# Side-chain swaps in a minibinder against a Bacteroidota 3'-5' exonuclease

The target was a 3'-5' exonuclease from Bacteroidota, possibly one domain of a larger protein. Such enzymes trim nucleic acids from the 3' end.

Target sequence: MPPSEFVVIDVETTNGDPLHAGIIEVAVIVHDDLQEVERWNTLVRSTRTISPFVERLTGIRSGMLVTAPTFADVAPRLGASVKDRIMVAHNVRYDMTALQQEFARTGTHFGPDTLCTERLARRLIPGLTHYNLGNLCRHLGISRGHEHRAAHDAQATLNLLLRLIQDHGSARILEAVVPGQAMMRA

Starting binder, 91 residues: SEAAEIQRLFEEELRQIREDPKVREAFAQVGMTPEQAMAMDLDEDEQQVLLDLFDELSLDPETRARIRQIVESSRLRDQLDDLLQDALEEQ

Backbone model:
Amino acid sequence: MPPSEFVVIDVETTNGDPLHAGIIEVAVIVHDDLQEVERWNTLVRSTRTISPFVERLTGIRSGMLVTAPTFADVAPRLGASVKDRIMVAHNVRYDMTALQQEFARTGTHFGPDTLCTERLARRLIPGLTHYNLGNLCRHLGISRGHEHRAAHDAQATLNLLLRLIQDHGSARILEAVVPGQAMMRA
Amino acid sequence: SEAAEIQRLFEEELRQIREDPKVREAFAQVGMTPEQAMAMDLDEDEQQVLLDLFDELSLDPETRARIRQIVESSRLRDQLDDLLQDALEEQ
């Protein structure tokens, strides 16, 4: 099988509307040839108000973000991690929308190939009533933190991806890859 | 069908609830709209965090009950589907 180059990304945002939220945390796990080659996370400074729900869920408060890098500071490293890799997330639409809004504010297009573990699980594990990350992890016996921080959710998404590859084979997984928006024109 | 009509009435009730000004104001205090809460497909832990936030507000019992219907709408929909299936199987 050809090597698969994945980057698992999870973000936390100020509220539940990715078009109008700011990213406040990013976690990145780079997996080339089923080996982890890079892992990093960071808080991200935002001028937008963190909702009470997000604050309670994540424990991230506005005071913690004062010394954090801006998204513009993070964007080059994030772009490098994503370059020539398939971006993996559990609900890619949300993460892509939030990331695309932030990259657009820096003047950069963001459109990698993507693989949504939620859609993949719906296809490969039919018959569940709920396919959110927490319910899938419970179903598969994957460790579930009660803390909704980006690093924990990125790790859970990676564990889900690896389980699906183990159970169904890489070829079935790669069939679900969605080509990047900019790459579709080339 | 009768099951489809019952499900339609359930969705109509949810629509009326999310239009309730008291419900919308309470959701605003936790930083979202009822529509956002329903669209997020919150898992059990996330639902409990949200419910805990609402419990910290001094809401009248009717408003609290309506908010719970919004937060737990996916689970309630599943329970309704199960009851309708059970009723058909008992015939």

The target's site combined a helical patch (Pro52, Phe53, Arg56 and Leu57) with a polar stretch from Thr129 to Arg138 and a loop bearing Arg144, His146 and His148. Every structure and binding effect described here was predicted by computer, not measured.

All swaps were in the binder. Each candidate was built from and compared with the reference, the best design so far, initially the starting binder.

## Val30Phe/Asp45Ser/Glu46Thr/Leu53Phe

This candidate ranked far worse and could not be docked reliably. In the reference, binder Val30 formed a backbone hydrogen bond with target Phe53, and binder Leu53 lay against the same residue. Two added rings may have crowded that spot, although the other swaps could also have mattered.

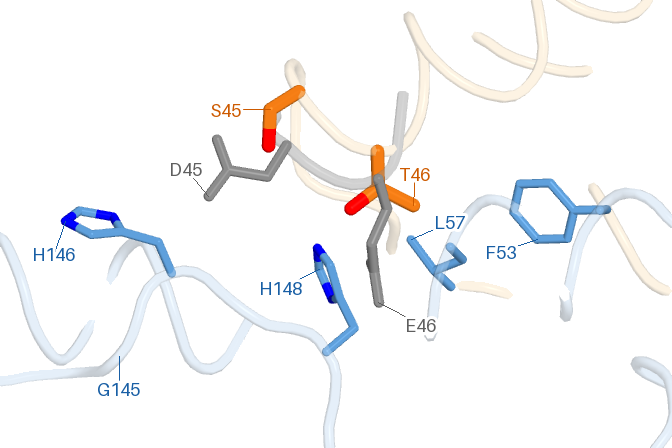
Glu46Thr and Asp45Ser near target Phe53, Leu57 and His148, with old side chains gray, new ones orange and target residues blue. Dashes in these pictures mark polar contacts in a single prediction; the text counts only contacts that most of the models share.

## Met32Arg/Leu53Asp/Asp78Glu

Predicted affinity was lower, and the binder sat differently. Its Met32 and Leu53 had both covered target Phe53, whereas their charged replacements, probably less suited to that greasy surface, kept no lasting contact. Binder Glu78 touched target Asn132 instead of hydrogen-bonding to His130.

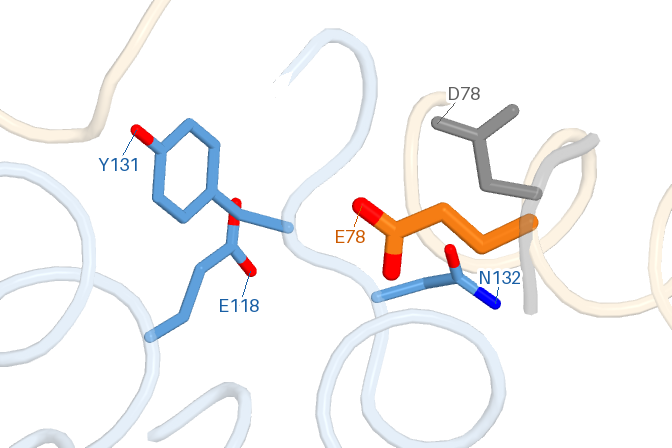
Asp78Glu near target Glu118, Tyr131 and Asn132, with the old binder laid onto the new pose.

## Val30Ile/Asp41Ser/Glu44Leu/Glu56Asp

These swaps were expected to hurt greatly, and the binder's position became uncertain. Its Glu44 and Glu56 had formed salt bridges with target Arg138 and Arg56. Leucine cannot form one, and the shorter aspartate may not have reached.

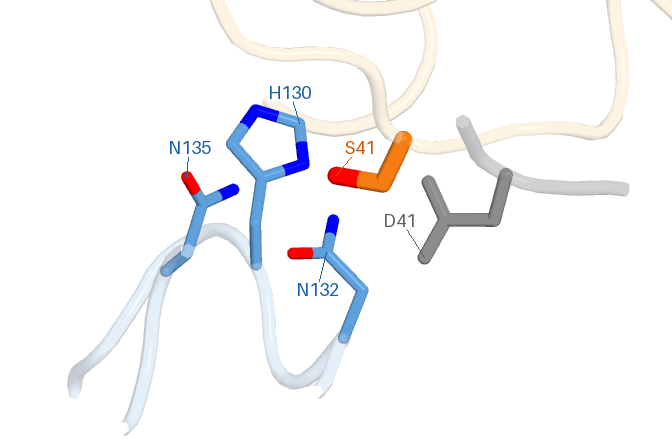
Asp41Ser near target His130, Asn132 and Asn135, with the candidate laid onto the earlier pose.

## Val30Ile/Gln36Glu/Glu46Arg

The combination was predicted to impair binding severely. Binder Arg46 gained salt bridges to target Glu12 and Asp153 but came near the like-charged Arg144. Binder Ile30 only grazed target Pro52, without valine's backbone bond to Phe53, and Glu36 lost a faint contact with target Asp17. New salt bridges did not guarantee a better design.

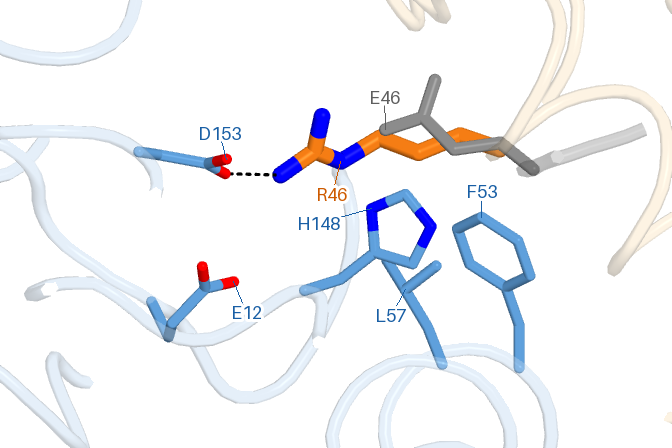
Glu46Arg among target Glu12, Phe53, Leu57, His148 and Asp153.

## Val30Ile/Val49Ala/Glu56Lys

Predicted affinity fell steeply, with no dependable binding mode. Binder Val49 had nestled among target Phe53, Arg56 and Leu57, a space alanine would fill less well. Binder Lys56 also put a positive charge where glutamate had paired with target Arg56.

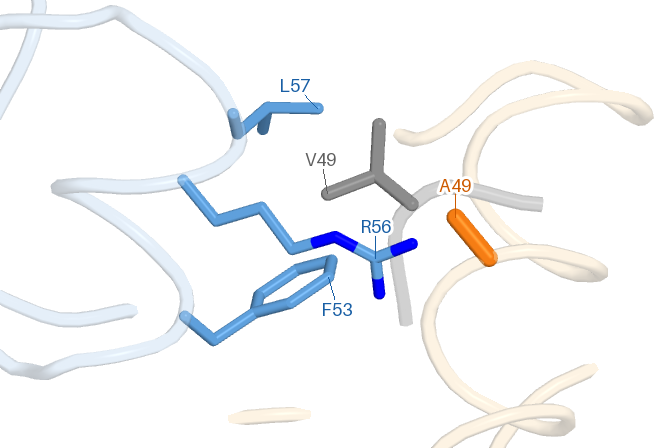
Val49Ala beside target Phe53, Arg56 and Leu57.

## Leu42Asn/Asp43Lys/Glu46Lys/Leu50Ile

The candidate ranked much worse and had no convincing placement. It altered two binder leucines that had touched target Phe53. It also turned two acids into lysines near a surface rich in arginine and histidine, possibly causing repulsion.

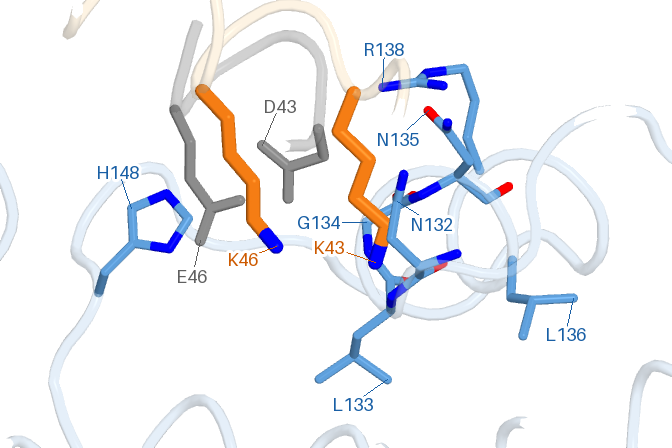
Asp43Lys and Glu46Lys near target Gly134, Arg138 and His148, with the candidate laid onto the earlier pose.

## Gln36Leu/Glu46Arg/Glu56Ile

These changes were expected to reduce affinity sharply, and the complex was unreliable. Binder Ile56 could not keep the salt bridge to target Arg56, while binder Arg46 reversed the charge beside target Leu57 and His148. Either might have contributed.

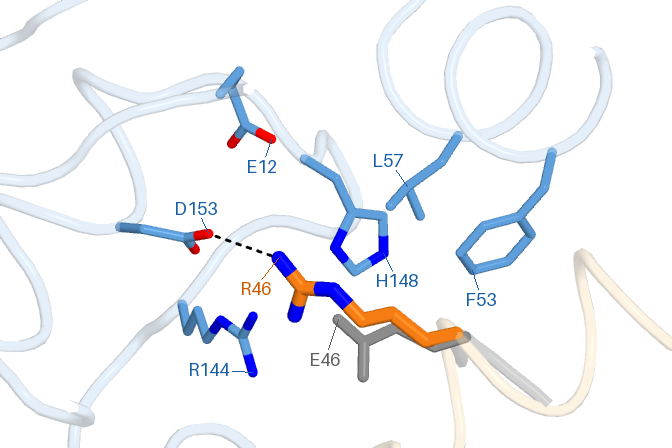
Glu46Arg near target Glu12, Leu57, Arg144, His148 and Asp153.

## Val30Ile/Asp43Ser/Val49Ala

This trio ranked far worse, without a trustworthy pose. Binder Ser43 removed a negative charge that had rested by target Gly134, and binder Ala49 probably thinned the packing on the target's helical patch.

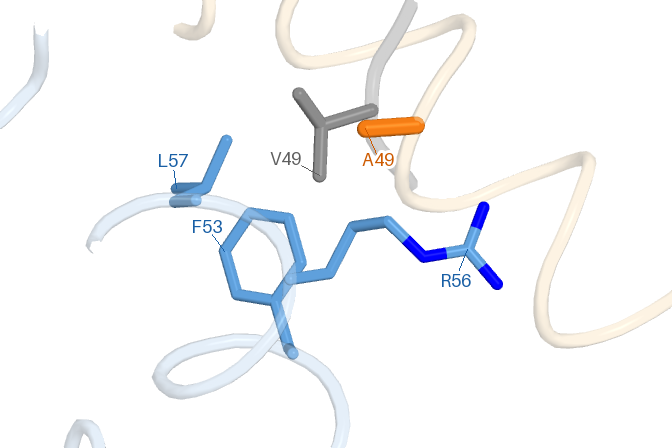
Val49Ala next to target Phe53, Arg56 and Leu57.

## Val30Ile/Asp43Ser/Leu53Ala

Predicted affinity was much lower, and docking was uncertain. Binder Leu53 had spanned target Phe53 and Arg56, which alanine is probably too short to do. Because two swaps were shared with the previous candidate, neither alanine could be singled out.

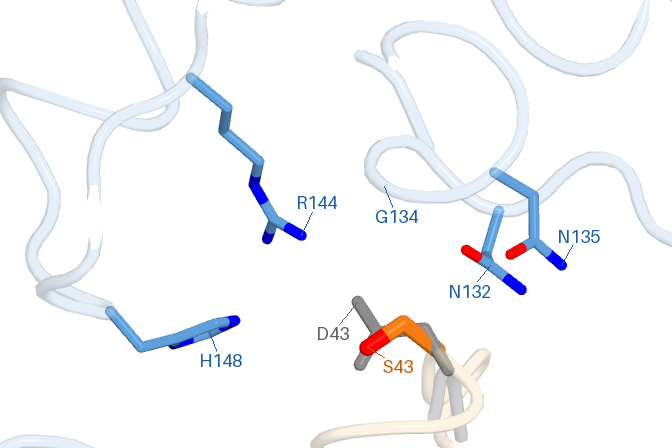
Asp43Ser near target Asn132, Gly134, Arg144 and His148.

## Ala3Leu/Val30Leu/Val49Asp/Leu53Asp

The set was predicted to impair binding greatly, leaving no credible pose. Binder Ala3 had lain outside the interface, but Val49 and Leu53 both pressed on target Phe53. Burying two carboxylates there would mean stripping away their water, a likely cost.

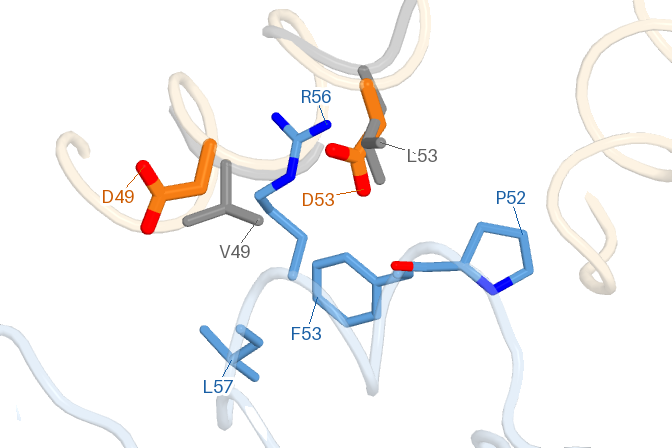
Leu53Asp and Val49Asp near target Phe53, Arg56 and Leu57, with the candidate laid onto the earlier pose.

## Val30Ile/Met32Tyr/Met40Leu/Glu46Gln

This candidate ranked far worse. Binder Tyr32 added contacts with target Asn15, Gly16 and Ser51, but the binder's Ile30 lacked the backbone bond, its Leu40 only brushed target Phe53, and its Gln46 kept target His148 while losing Leu57. Wider contact at the edge apparently did not offset a looser center.

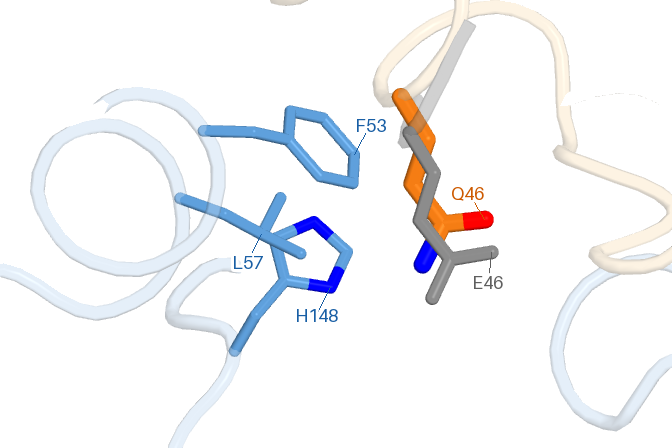
Glu46Gln near target Phe53, Leu57 and His148.

## Leu42Lys/Glu46Met/Gln69Met/Ser74Asp

These swaps were expected to enhance affinity, and all four entered the reference. Binder Met46 kept glutamate's contacts with target Leu57 and His148 and added Phe53, plausibly because a flexible nonpolar chain suited that patch. Binder Lys42 gave up target Phe53 and skimmed Asn132.

Binder Asp74 sat more firmly against target His130, Met69 stayed off the interface, and the unchanged Asp41 gained hydrogen bonds to target Asn132. No single swap could be credited.

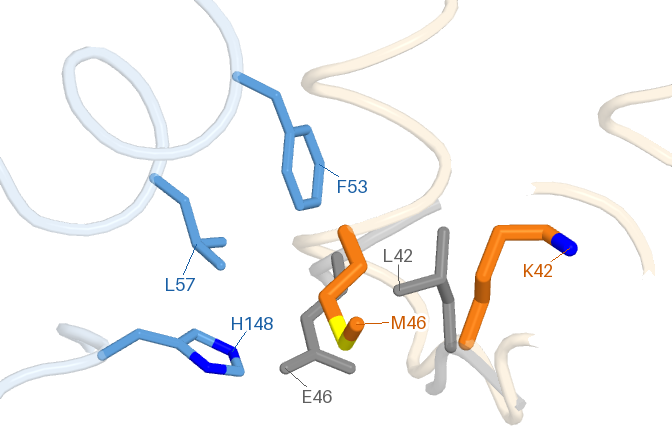
Glu46Met and Leu42Lys near target Phe53, Leu57 and His148.

## Leu57Met/Glu72Met/Asp82Glu

The candidate ranked better and became the reference, carrying all three swaps forward. None of these binder positions held a lasting target contact before or after, so their contacts did not explain the gain.

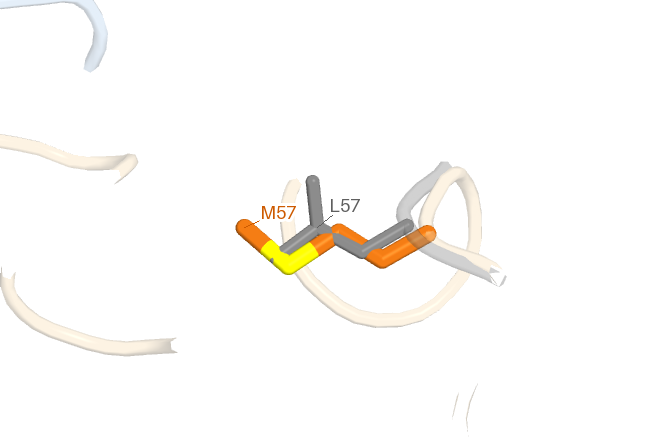
Leu57Met in the binder, with no target residue close enough to draw.

## Leu50Phe/Leu53Ile/Asp74Tyr

Predicted affinity dropped far below the reference. Binder Phe50 still touched target Phe53, but binder Ile53 retained only target Arg56, and binder Tyr74 left target His130. The hydrogen bonds from binder Val30 and Asp78 also vanished, suggesting that differently shaped side chains disturbed the wider fit.

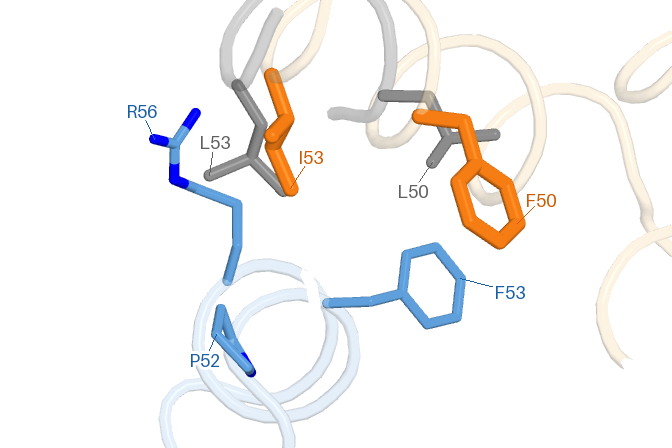
Leu53Ile and Leu50Phe beside target Pro52, Phe53 and Arg56.

## Gln29Asp/Gly31Pro/Asp41Gly/Asp45Glu

These changes were expected to hurt badly, and the pose became unreliable. Binder Gly41 had no side chain to reproduce aspartate's hydrogen bonding with target His130 and Asn132. Binder Pro31 may have strained the backbone beside Val30, and Glu45 lengthened a residue already against target His146 and His148.

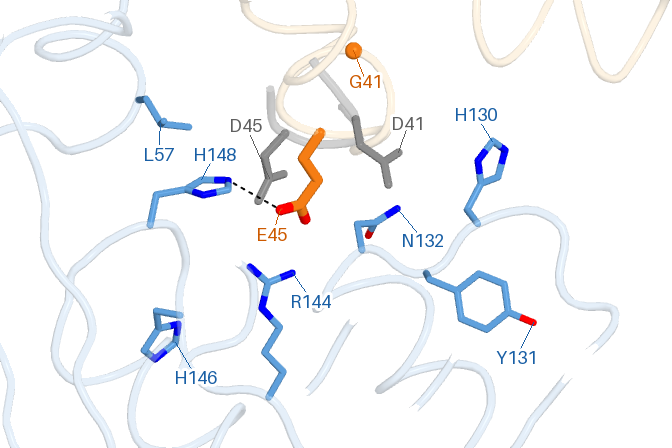
Asp41Gly and Asp45Glu near target His130, Asn132, His146 and His148.

## What the predictions favored at this site

The best design combined Leu42Lys/Glu46Met/Gln69Met/Ser74Asp with Leu57Met/Glu72Met/Asp82Glu. It ranked better than the start, and its interface was modelled with confidence.

Final binder: SEAAEIQRLFEEELRQIREDPKVREAFAQVGMTPEQAMAMDKDEDMQQVLLDLFDEMSLDPETRARIRMIVMSDRLRDQLDELLQDALEEQ

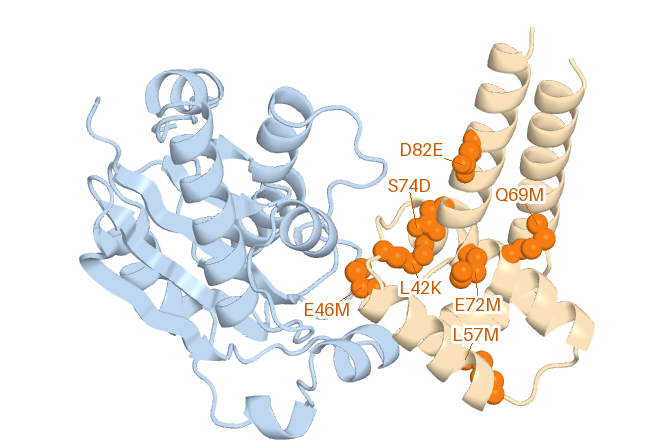
The final complex, with the target pale blue, the binder pale orange and side chains that differ from the start as orange spheres.

The predictions favored a nonpolar cradle for target Phe53, built from binder Met32, Met40, Met46, Val49, Leu50 and Leu53, with Val30 supplying a backbone hydrogen bond.

Around it, they favored acidic side chains. Binder Asp43, Glu44 and Glu56 paired with target Arg144, Arg138 and Arg56, respectively. Binder Asp41 hydrogen-bonded to target His130 and Asn132, despite nearby Glu118. Binder Asp74 and Asp78 also engaged target His130, and binder Asp45 lay against target His146 and His148.

Swaps always came in groups, so the cautions remained inferences. The predictions argued against replacing binder Val30, against shrinking, charging or adding rings at binder positions 49 and 53, against a positive charge at position 46, and against removing the acids that faced the target's arginines and histidines.